Side-chain changes in a minibinder against an Erythrobacter SMc04008-like protein

The site on this target, an SMc04008-like domain-containing protein from an unclassified Erythrobacter, posed a problem of mixed chemistry. Methionine, isoleucine and leucine side chains lay among glutamates, lysines and an arginine, so a binder had to cover nonpolar surface while accommodating charges of both signs.

Target sequence: MTDHNDPLDTLDDQYAAAAFRRLVRHLRHRHDAQNIELMGLAGFCRNCLADWIRDAGYEGDKAQARELIHGMPMEEWKATRQLPATEEQIAAMEKSLTRNKPDLR

Starting minibinder, 71 residues: NKMTLKELLLLAKIFLRTDDKKIKDKIAKILLNYVSTEKGLKNFEEAFSKANEKDKKLIREFRREAYEHLF

Folding the sequences together gives this model.
């Protein structure tokens, strides 16, 4: 028996979906938090959420998923919200990613 | 398994010179996957530290552009 029960697995899908939508909208509002900064802090960012909905079965392509999560085309987000990454942000992201588990998604 | 400075510079040059977005995506993912492990990141930093200033500038540009391509 290598498996264990995780109470998260019993959470009703409607609550998980509502919480996910709230998370996405919050991250859109907090556009001051750069994707590279989120990567450094927690090892994931808005683009990871786009990947995760595709992993779950969303039929849109990469660009469509990124637009769904960011609330605008990624080109517009990069032009109006995204700042150039600093060396410190890059290093922090790289260090943070070494702590990710391959099977978190 | 261990990426040498020469190999790192080759990836950087290809990434920065190509206009093919599929090739850019592939090379950027190679870099990201390599540095996403403790061993890979340590090896990357070791190779970078031994590079001369011209090569360091190239590698910095590669890192920045690759991650901005991915993110």
């Amino acid at each position: 028996m290598t498996d264990h029960n995780d109470p998260l697995d019993t959470l009703d899908d409607q609550y998980a979906a509502a919480a996910f939508r709230r998370l996405v909208r919050h991250l859109r509002h907090r556009h001051d938090a750069q994707n590279i900064e989120l990567m450094g802090l927690a090892g994931f960012c808005r683009n990871c959420l786009a990947d995760w909905i595709r992993d779950a079965g969303y039929e849109g392509d990469k660009a469509q998923a990124r637009e769904l999560i960011h609330g605008m085309p990624m080109e517009e987000w990069k032009a109006t919200r995204q700042l150039p990454a600093t060396e410190e942000q890059i290093a922090a992201m790289e260090k943070s990613l070494t702590r990710n588990k391959p099977d978190l998604r | 398994n261990k990426m040498t400075l020469k190999e790192l510079l080759l990836l950087a040059k290809i990434f920065l010179r190509t206009d093919d977005k599929k090739i850019k995506d592939k090379i950027a993912k190679i870099l990201l996957n390599y540095v996403s492990t403790e061993k890979g990141l340590k090896n990357f930093e070791e190779a970078f530290s031994k590079a001369n200033e011209k090569d360091k500038k190239l590698i910095r540009e590669f890192r920045r552009e690759a991650y901005e391509h991915l993110f």

All structures and binding outcomes were computed, and none was checked by experiment. Each design was made from, and compared with, the parent sequence, meaning the best one found up to that point. Target residues are marked as such, and all others belong to the binder.

Design 1. According to the prediction, the variant with Asp25Gln, Glu38Arg, Leu41Gln and Phe71Arg bound worse than the parent sequence. In the parent, the terminal Phe71 rested against target Met39, Cys45 and Met93, Leu41 lay against target Glu94 and Thr98, and Asp25 formed a salt bridge with target Lys62. Glu38 only grazed target Thr98. The variant could not be placed reliably on the target. Loss of nonpolar contact was a plausible cause, but no single change could be blamed.

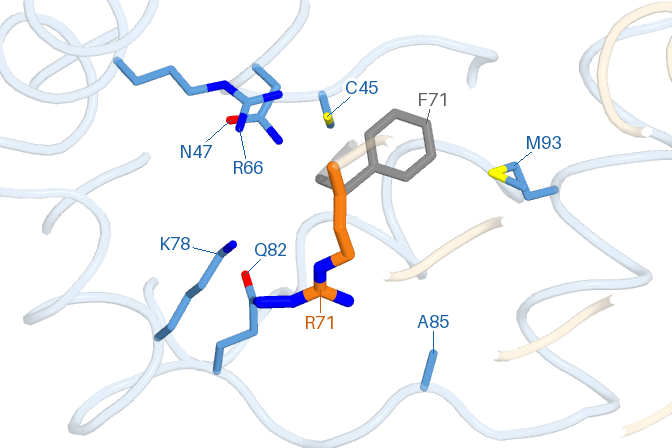
Phe71Arg near target Cys45, Asn47 and Met93, with the old side chain in gray, the new one in orange and target residues in blue. These views use one predicted model apiece and draw its polar contacts as dashes; the text goes by what most predictions agree on, which may be fewer bonds.

Design 2. For the Arg63Trp variant, predicted affinity declined. Arg63, in helix 4, had formed salt bridges with target Glu87 and Glu94, and no dependable binding arrangement emerged without it. A bulky, neutral indole probably could not replace a positive charge between these carboxylates.

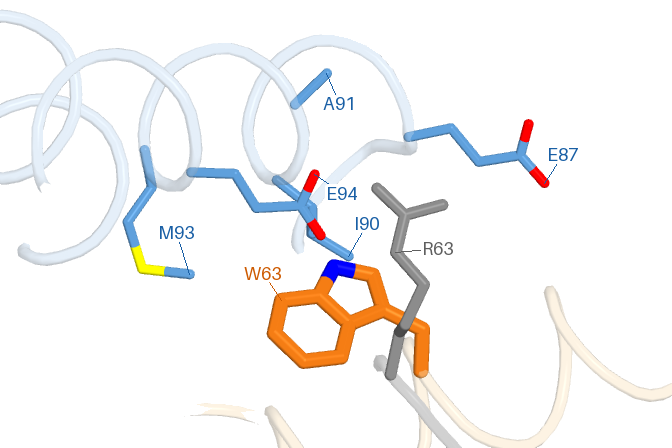
Arg63Trp beside target Glu87, Ile90 and Glu94.

Design 3. The Val35Arg variant was predicted to bind less tightly than the parent sequence. Arg35, in helix 2, kept the valine's contact with target Glu94 and added a salt bridge to it. Contacts also appeared elsewhere, but Leu41 lost target Glu94 and Thr98, and Arg60 lost target Glu87. In this background, those losses may have outweighed the new ion pair.

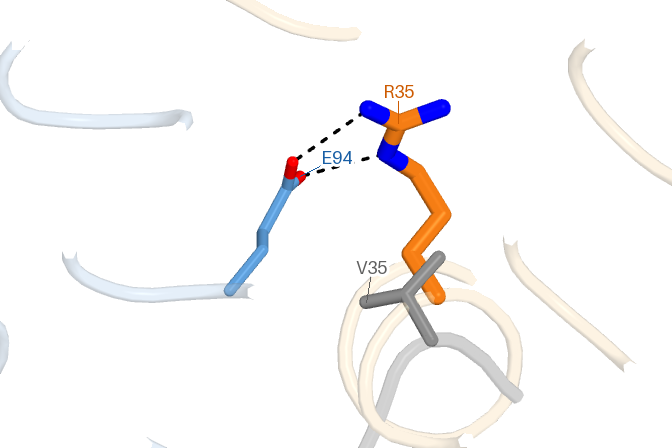
Val35Arg beside target Glu94.

Design 4. After His69Phe, modelled binding improved. His69, in helix 4, had only brushed target Arg66 and Lys78, whereas Phe69 made a backbone hydrogen bond to target Lys78. Neighbouring Glu68 gained contacts with target Gln82 and Ala85, although Arg60 lost target Glu87. Because the new bond used the backbone, the ring may have acted indirectly by settling the end of the helix. The change was carried forward.

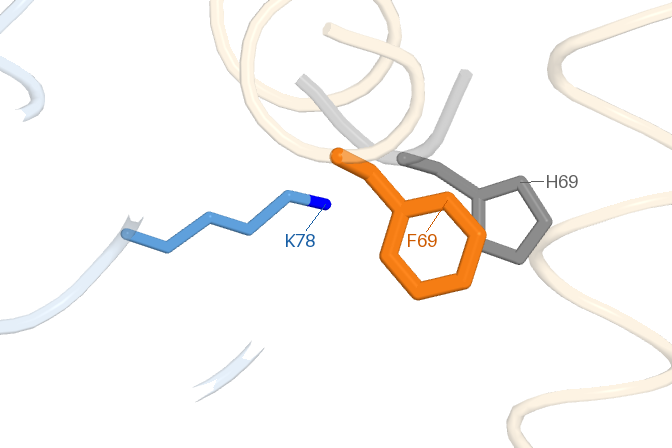
His69Phe beside target Lys78.

Design 5. Ala47Leu was an affinity-neutral change in the computed complex and was not kept. Neither side chain at this helix 3 position made a lasting target contact. Gains elsewhere, including Arg63 against target Ile90, brought no evident benefit.

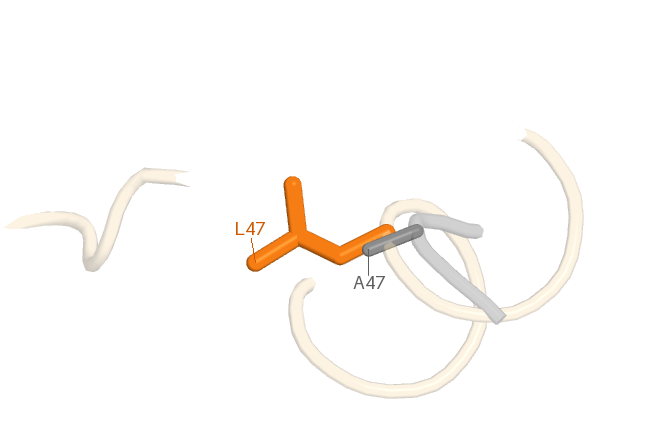
Ala47Leu, with no target residue near enough to be drawn.

Design 6. The Arg64Asp variant was predicted to be a worse binder than the parent sequence. Arg64, in helix 4, had leaned on target Ile90, whereas the short aspartate gave up that contact and put a negative charge near target Glu87. The salt bridge from Arg63 to target Glu94 was among the other losses. Repulsion and reduced packing probably both contributed.

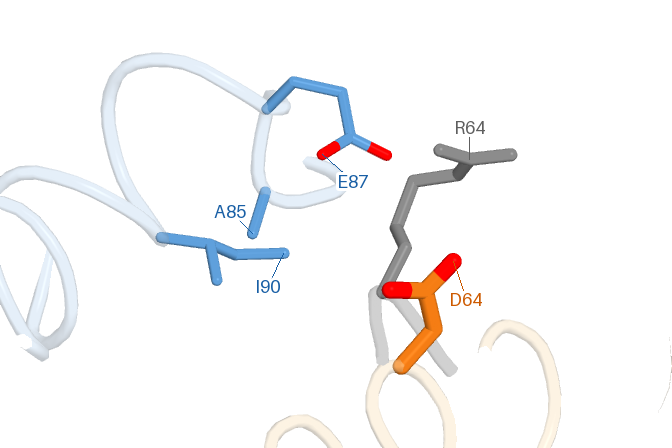
Arg64Asp near target Ala85, Glu87 and Ile90.

Design 7. According to the prediction, the variant with Asp25Glu, Lys57Glu, Arg64Lys and Glu68His bound better than the parent sequence. Asp25, in helix 2, no longer had a stable partner in the parent, and the longer Glu25 formed a salt bridge with target Lys62. Lys64 preserved the contact with target Ile90, and position 57 stayed out of the interface. His68 exchanged the glutamate's contacts with target Pro84 and Ala85 for packing against target Gln82 and an added backbone hydrogen bond to target Lys78. The contributions could not be separated, and all four changes were carried forward.

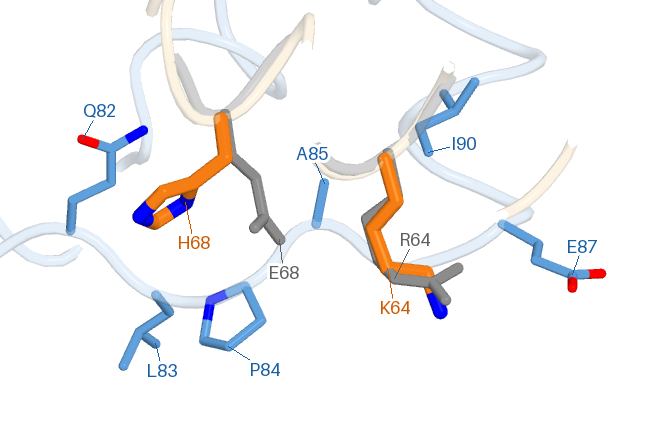
Glu68His and Arg64Lys near target Gln82, Pro84, Ala85 and Ile90.

Design 8. With Lys6Arg, Lys26Ile, Lys29Gln and Thr37Ser, predicted affinity held steady. Positions 6 and 26 had no persistent target contact, and position 37 remained at the fringe of target Thr98. Gln29 removed a positive charge near target Lys62, which suggested that this repulsion had cost little. The parent sequence was retained.

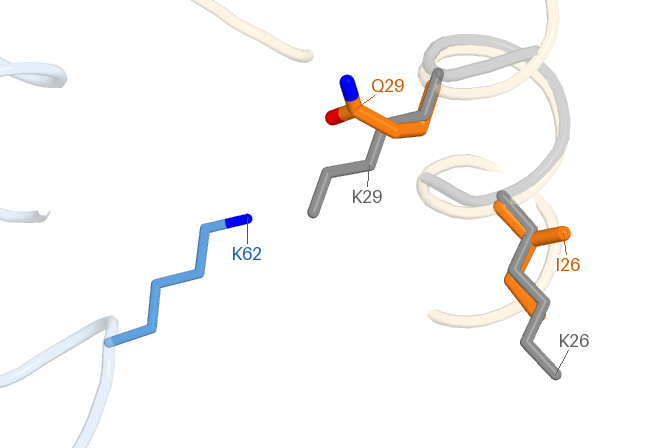
Lys29Gln and Lys26Ile, shown with target Lys62.

Design 9. The variant with Val35Thr, Phe69Tyr, Leu70Asp and Phe71Tyr was predicted to bind far less tightly than the parent sequence. Thr35 still met target Glu94, and Asp70 gained a salt bridge with target Lys62. However, Tyr69 lost the backbone hydrogen bond to target Lys78, Tyr71 lost target Met39 and Met93, and Leu32 lost target Met93 and Leu97. The more polar terminus may have been poorly suited to the methionine-lined surface.

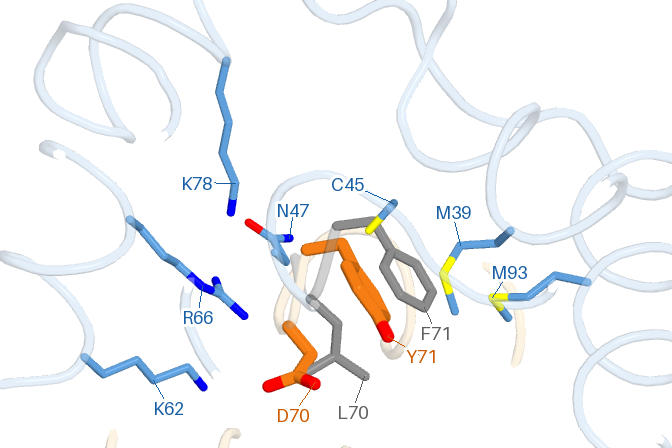
Phe71Tyr and Leu70Asp among target Met39, Cys45, Lys62 and Met93.

Design 10. After Leu41Tyr, Tyr67Lys, His68Asp and Phe71Val, modelled binding was greatly reduced. In the parent, Tyr67 of helix 4 covered target Ile90, Met93 and Glu94 and hydrogen-bonded to the last, while Phe71 lay against the target methionines. The variant had no trustworthy placement. Removing both rings probably stripped away much of the nonpolar interface, although positions 41 and 68 had also made contacts.

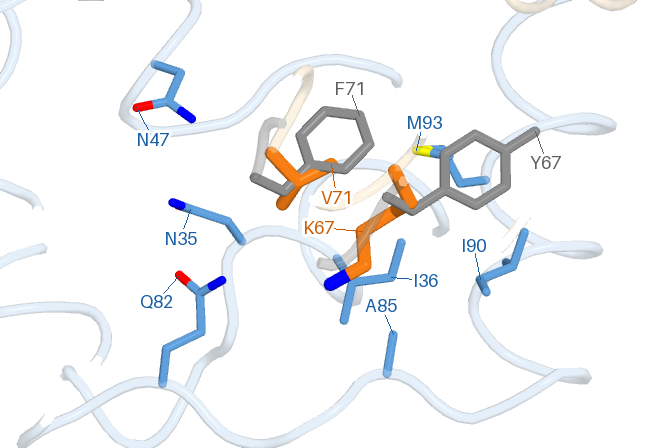
Phe71Val and Tyr67Lys near target Asn35, Asn47, Ile90 and Met93.

Design 11. Together, Ile14Thr, Thr37Ser, Ala47Leu and Ser49Asp were computed to be affinity-neutral and were not kept. Ser37, in a loop, skimmed target Thr98 as the threonine had. The other positions engaged no target residue consistently, before or after, in keeping with the outcome.

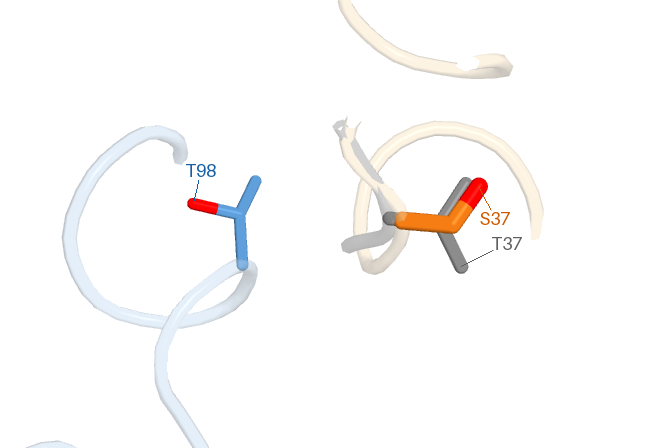
Thr37Ser beside target Thr98.

Design 12. The variant with Val35Arg, Phe44Ala and Lys50Ser was predicted to be a better binder than the parent sequence. Arg35 again added a salt bridge to target Glu94, but this time Leu41 kept its contact there and lost only target Thr98. Positions 44 and 50, in helix 3, lay outside the interface. The contrast with design 3 could have come from these accompanying changes or from those adopted in between. All three changes were carried forward.

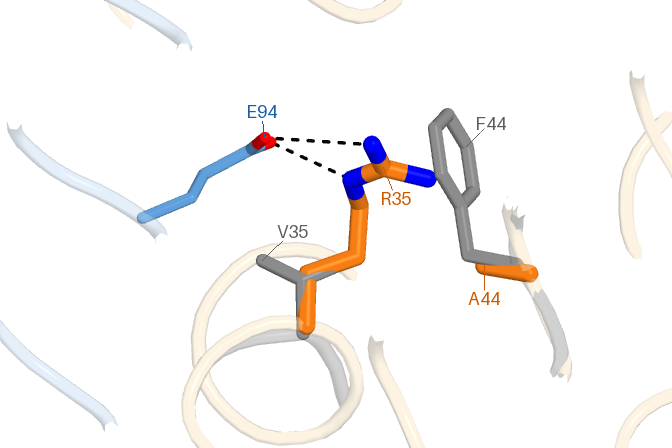
Val35Arg and Phe44Ala, shown with target Glu94.

Design 13. According to the prediction, the variant with Lys26Tyr, Leu41Lys, Asn43Ile and Ala66Ile bound far worse than the parent sequence. Of the replaced residues, only Leu41 in helix 3 had contacted the target, and Lys41 scarcely reached target Glu94 despite its complementary charge. Leu70 also lost its backbone hydrogen bond to target Arg66. Lost leucine packing was a possible cause, as were effects of the other changes on the binder's fold.

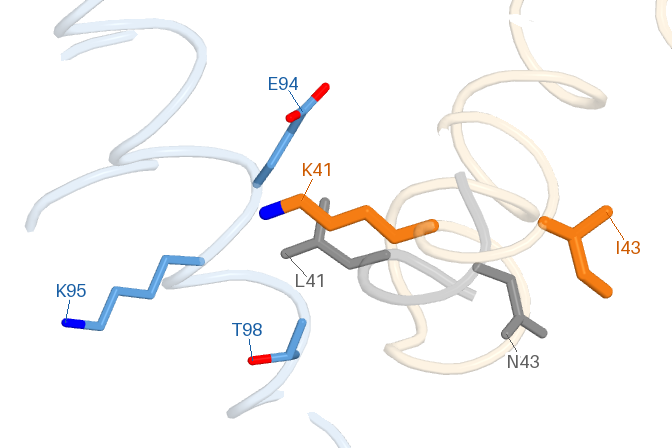
Leu41Lys and Asn43Ile, shown with target Glu94, Lys95 and Thr98.

Design 14. For the Arg35His variant, predicted affinity declined sharply. His35 still lay against target Glu94 but formed no salt bridge, and the backbone hydrogen bond from Leu70 to target Arg66 disappeared. Histidine is shorter than arginine and mostly neutral, so this single change suggested that the ion pair mattered in this background.

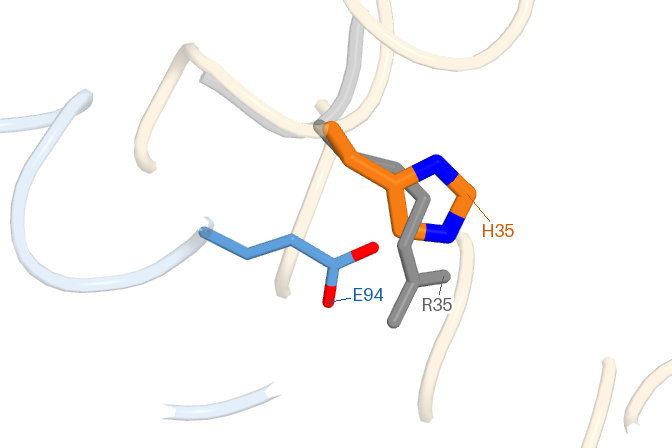
Arg35His beside target Glu94.

Design 15. The Arg63Trp variant of the current parent sequence was predicted to bind far less tightly. The change removed a salt bridge with target Glu94 and, as in design 2, left the complex without a reliable arrangement. A decline in both backgrounds supported a need for positive charge here, although the bulk of tryptophan could also have interfered.

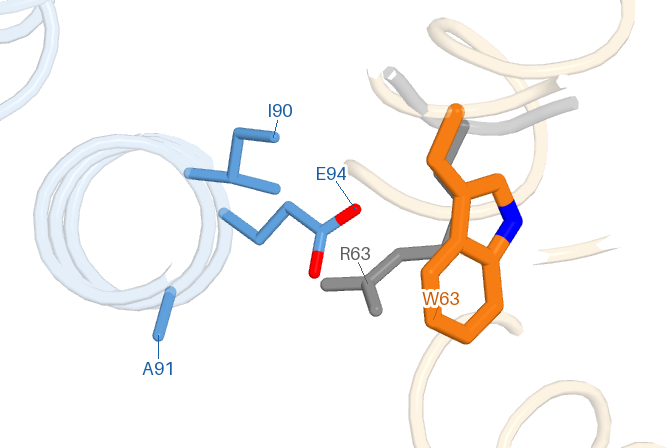
Arg63Trp near target Ile90, Ala91 and Glu94.

Design 16. After Glu25Asp, Thr37Ser, His68Glu and Phe69His, modelled binding was greatly reduced. Three of these changes restored starting residues. The shorter Asp25 lost the salt bridge with target Lys62, Glu68 lost the backbone hydrogen bonds to target Lys78 and Gln82, and His69 lost the one to target Lys78. Since Thr37Ser had appeared in two neutral designs, the reversions were the likelier cause.

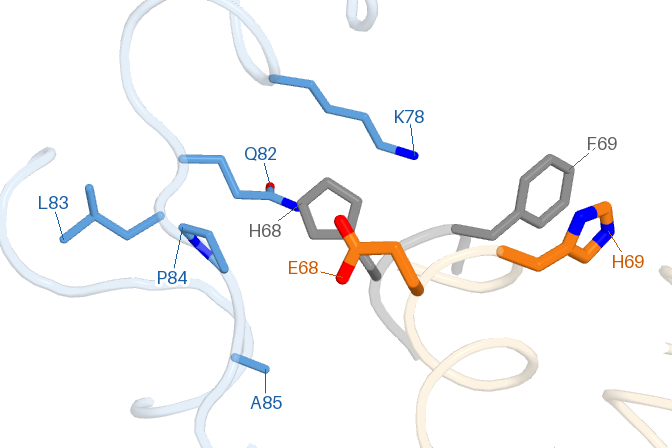
His68Glu and Phe69His near target Lys78, Gln82 and Ala85.

Design 17. Together, Glu25Asp, Arg35Asn, Lys64Tyr and His68Leu were computed to be strongly affinity-reducing. Asp25 again lost target Lys62, and Asn35 offered target Glu94 a hydrogen bond in place of a salt bridge. Leu68 made only glancing contact with target Lys78 and Gln82, and Leu32 left target Met93 and Leu97. Tyr64 fitted more closely against target Ala85 and Ile90, apparently without making up for these losses.

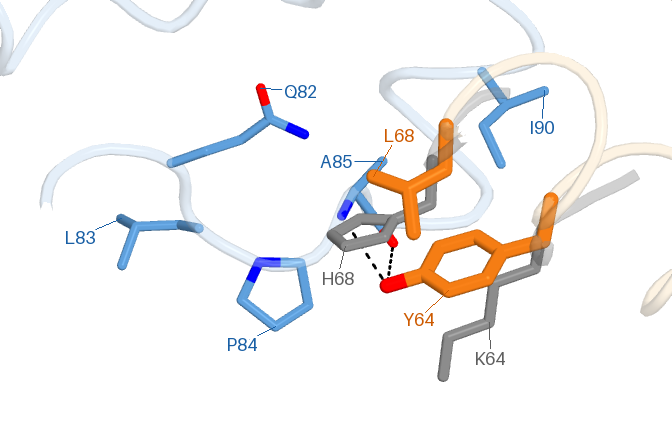
His68Leu and Lys64Tyr near target Gln82, Ala85 and Ile90.

Design 18. The variant with Glu25Trp, Ser36Gln, Leu41Lys and Tyr67Phe was predicted to be a far worse binder than the parent sequence. Trp25 touched target Lys62 but could not pair with its charge, and Lys41 again made little contact. Gln36 kept the serine's contact with target Leu97. Phe67 preserved the ring packing but, lacking a hydroxyl, lost the hydrogen bond to target Glu94. Any of these losses could have contributed.

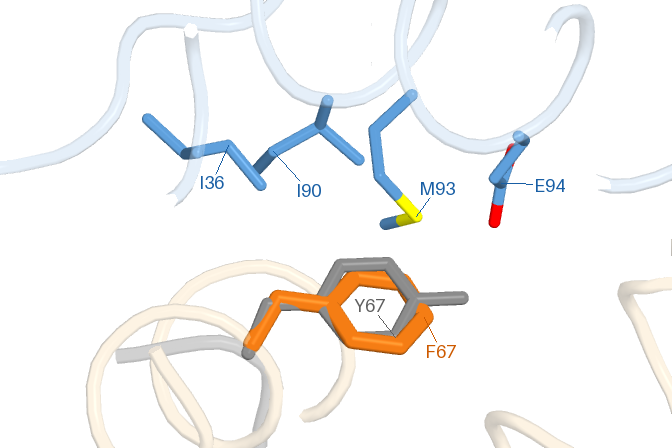
Tyr67Phe among target Ile36, Ile90, Met93 and Glu94.

Design 12 was the best overall, with a confidently modelled interface and far better predicted binding than the start. It carried Asp25Glu, Val35Arg, Phe44Ala, Lys50Ser, Lys57Glu, Arg64Lys, Glu68His and His69Phe.

Final sequence: NKMTLKELLLLAKIFLRTDDKKIKEKIAKILLNYRSTEKGLKNAEEAFSSANEKDKELIREFRKEAYHFLF

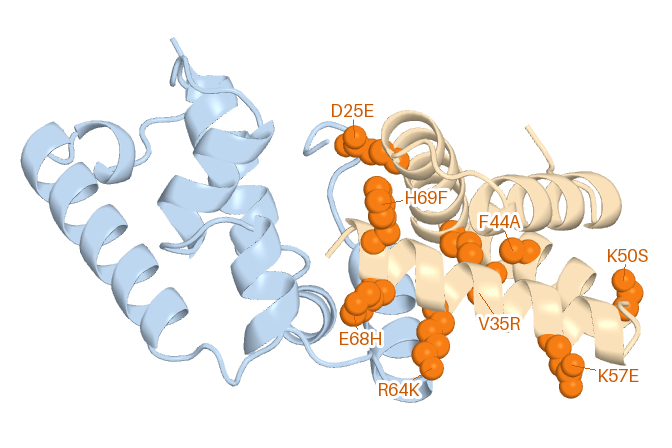
The final complex, with the target in pale blue, the binder in pale orange and side chains that differ from the start as orange spheres.

The predictions favored a binder that covered the target's nonpolar surface with Tyr67, Phe71 and Leu32, all of which met target Met93. Around target Glu94, they favored arginine at 63, leucine at 41 and a hydrogen-bonding tyrosine at 67. Arginine at 35 belonged to this group in the final background, although it lowered predicted binding when added alone to the start. Glutamate at 25 reached target Lys62 more consistently than aspartate, and His68 and Phe69 accompanied backbone hydrogen bonding between the end of helix 4 and target Lys78 and Gln82. The evidence for positions 25, 41, 67, 68 and 71 came only from combined changes, and that for Leu32 from contacts alone.

The predictions disfavored aspartate at 64 near target Glu87, tryptophan at 63 and histidine in place of Arg35. They also went against every design that replaced Leu41, Tyr67 or Phe71, including one that gained new salt bridges. Changes confined to the margins of the interface or beyond it generally left predicted binding unchanged.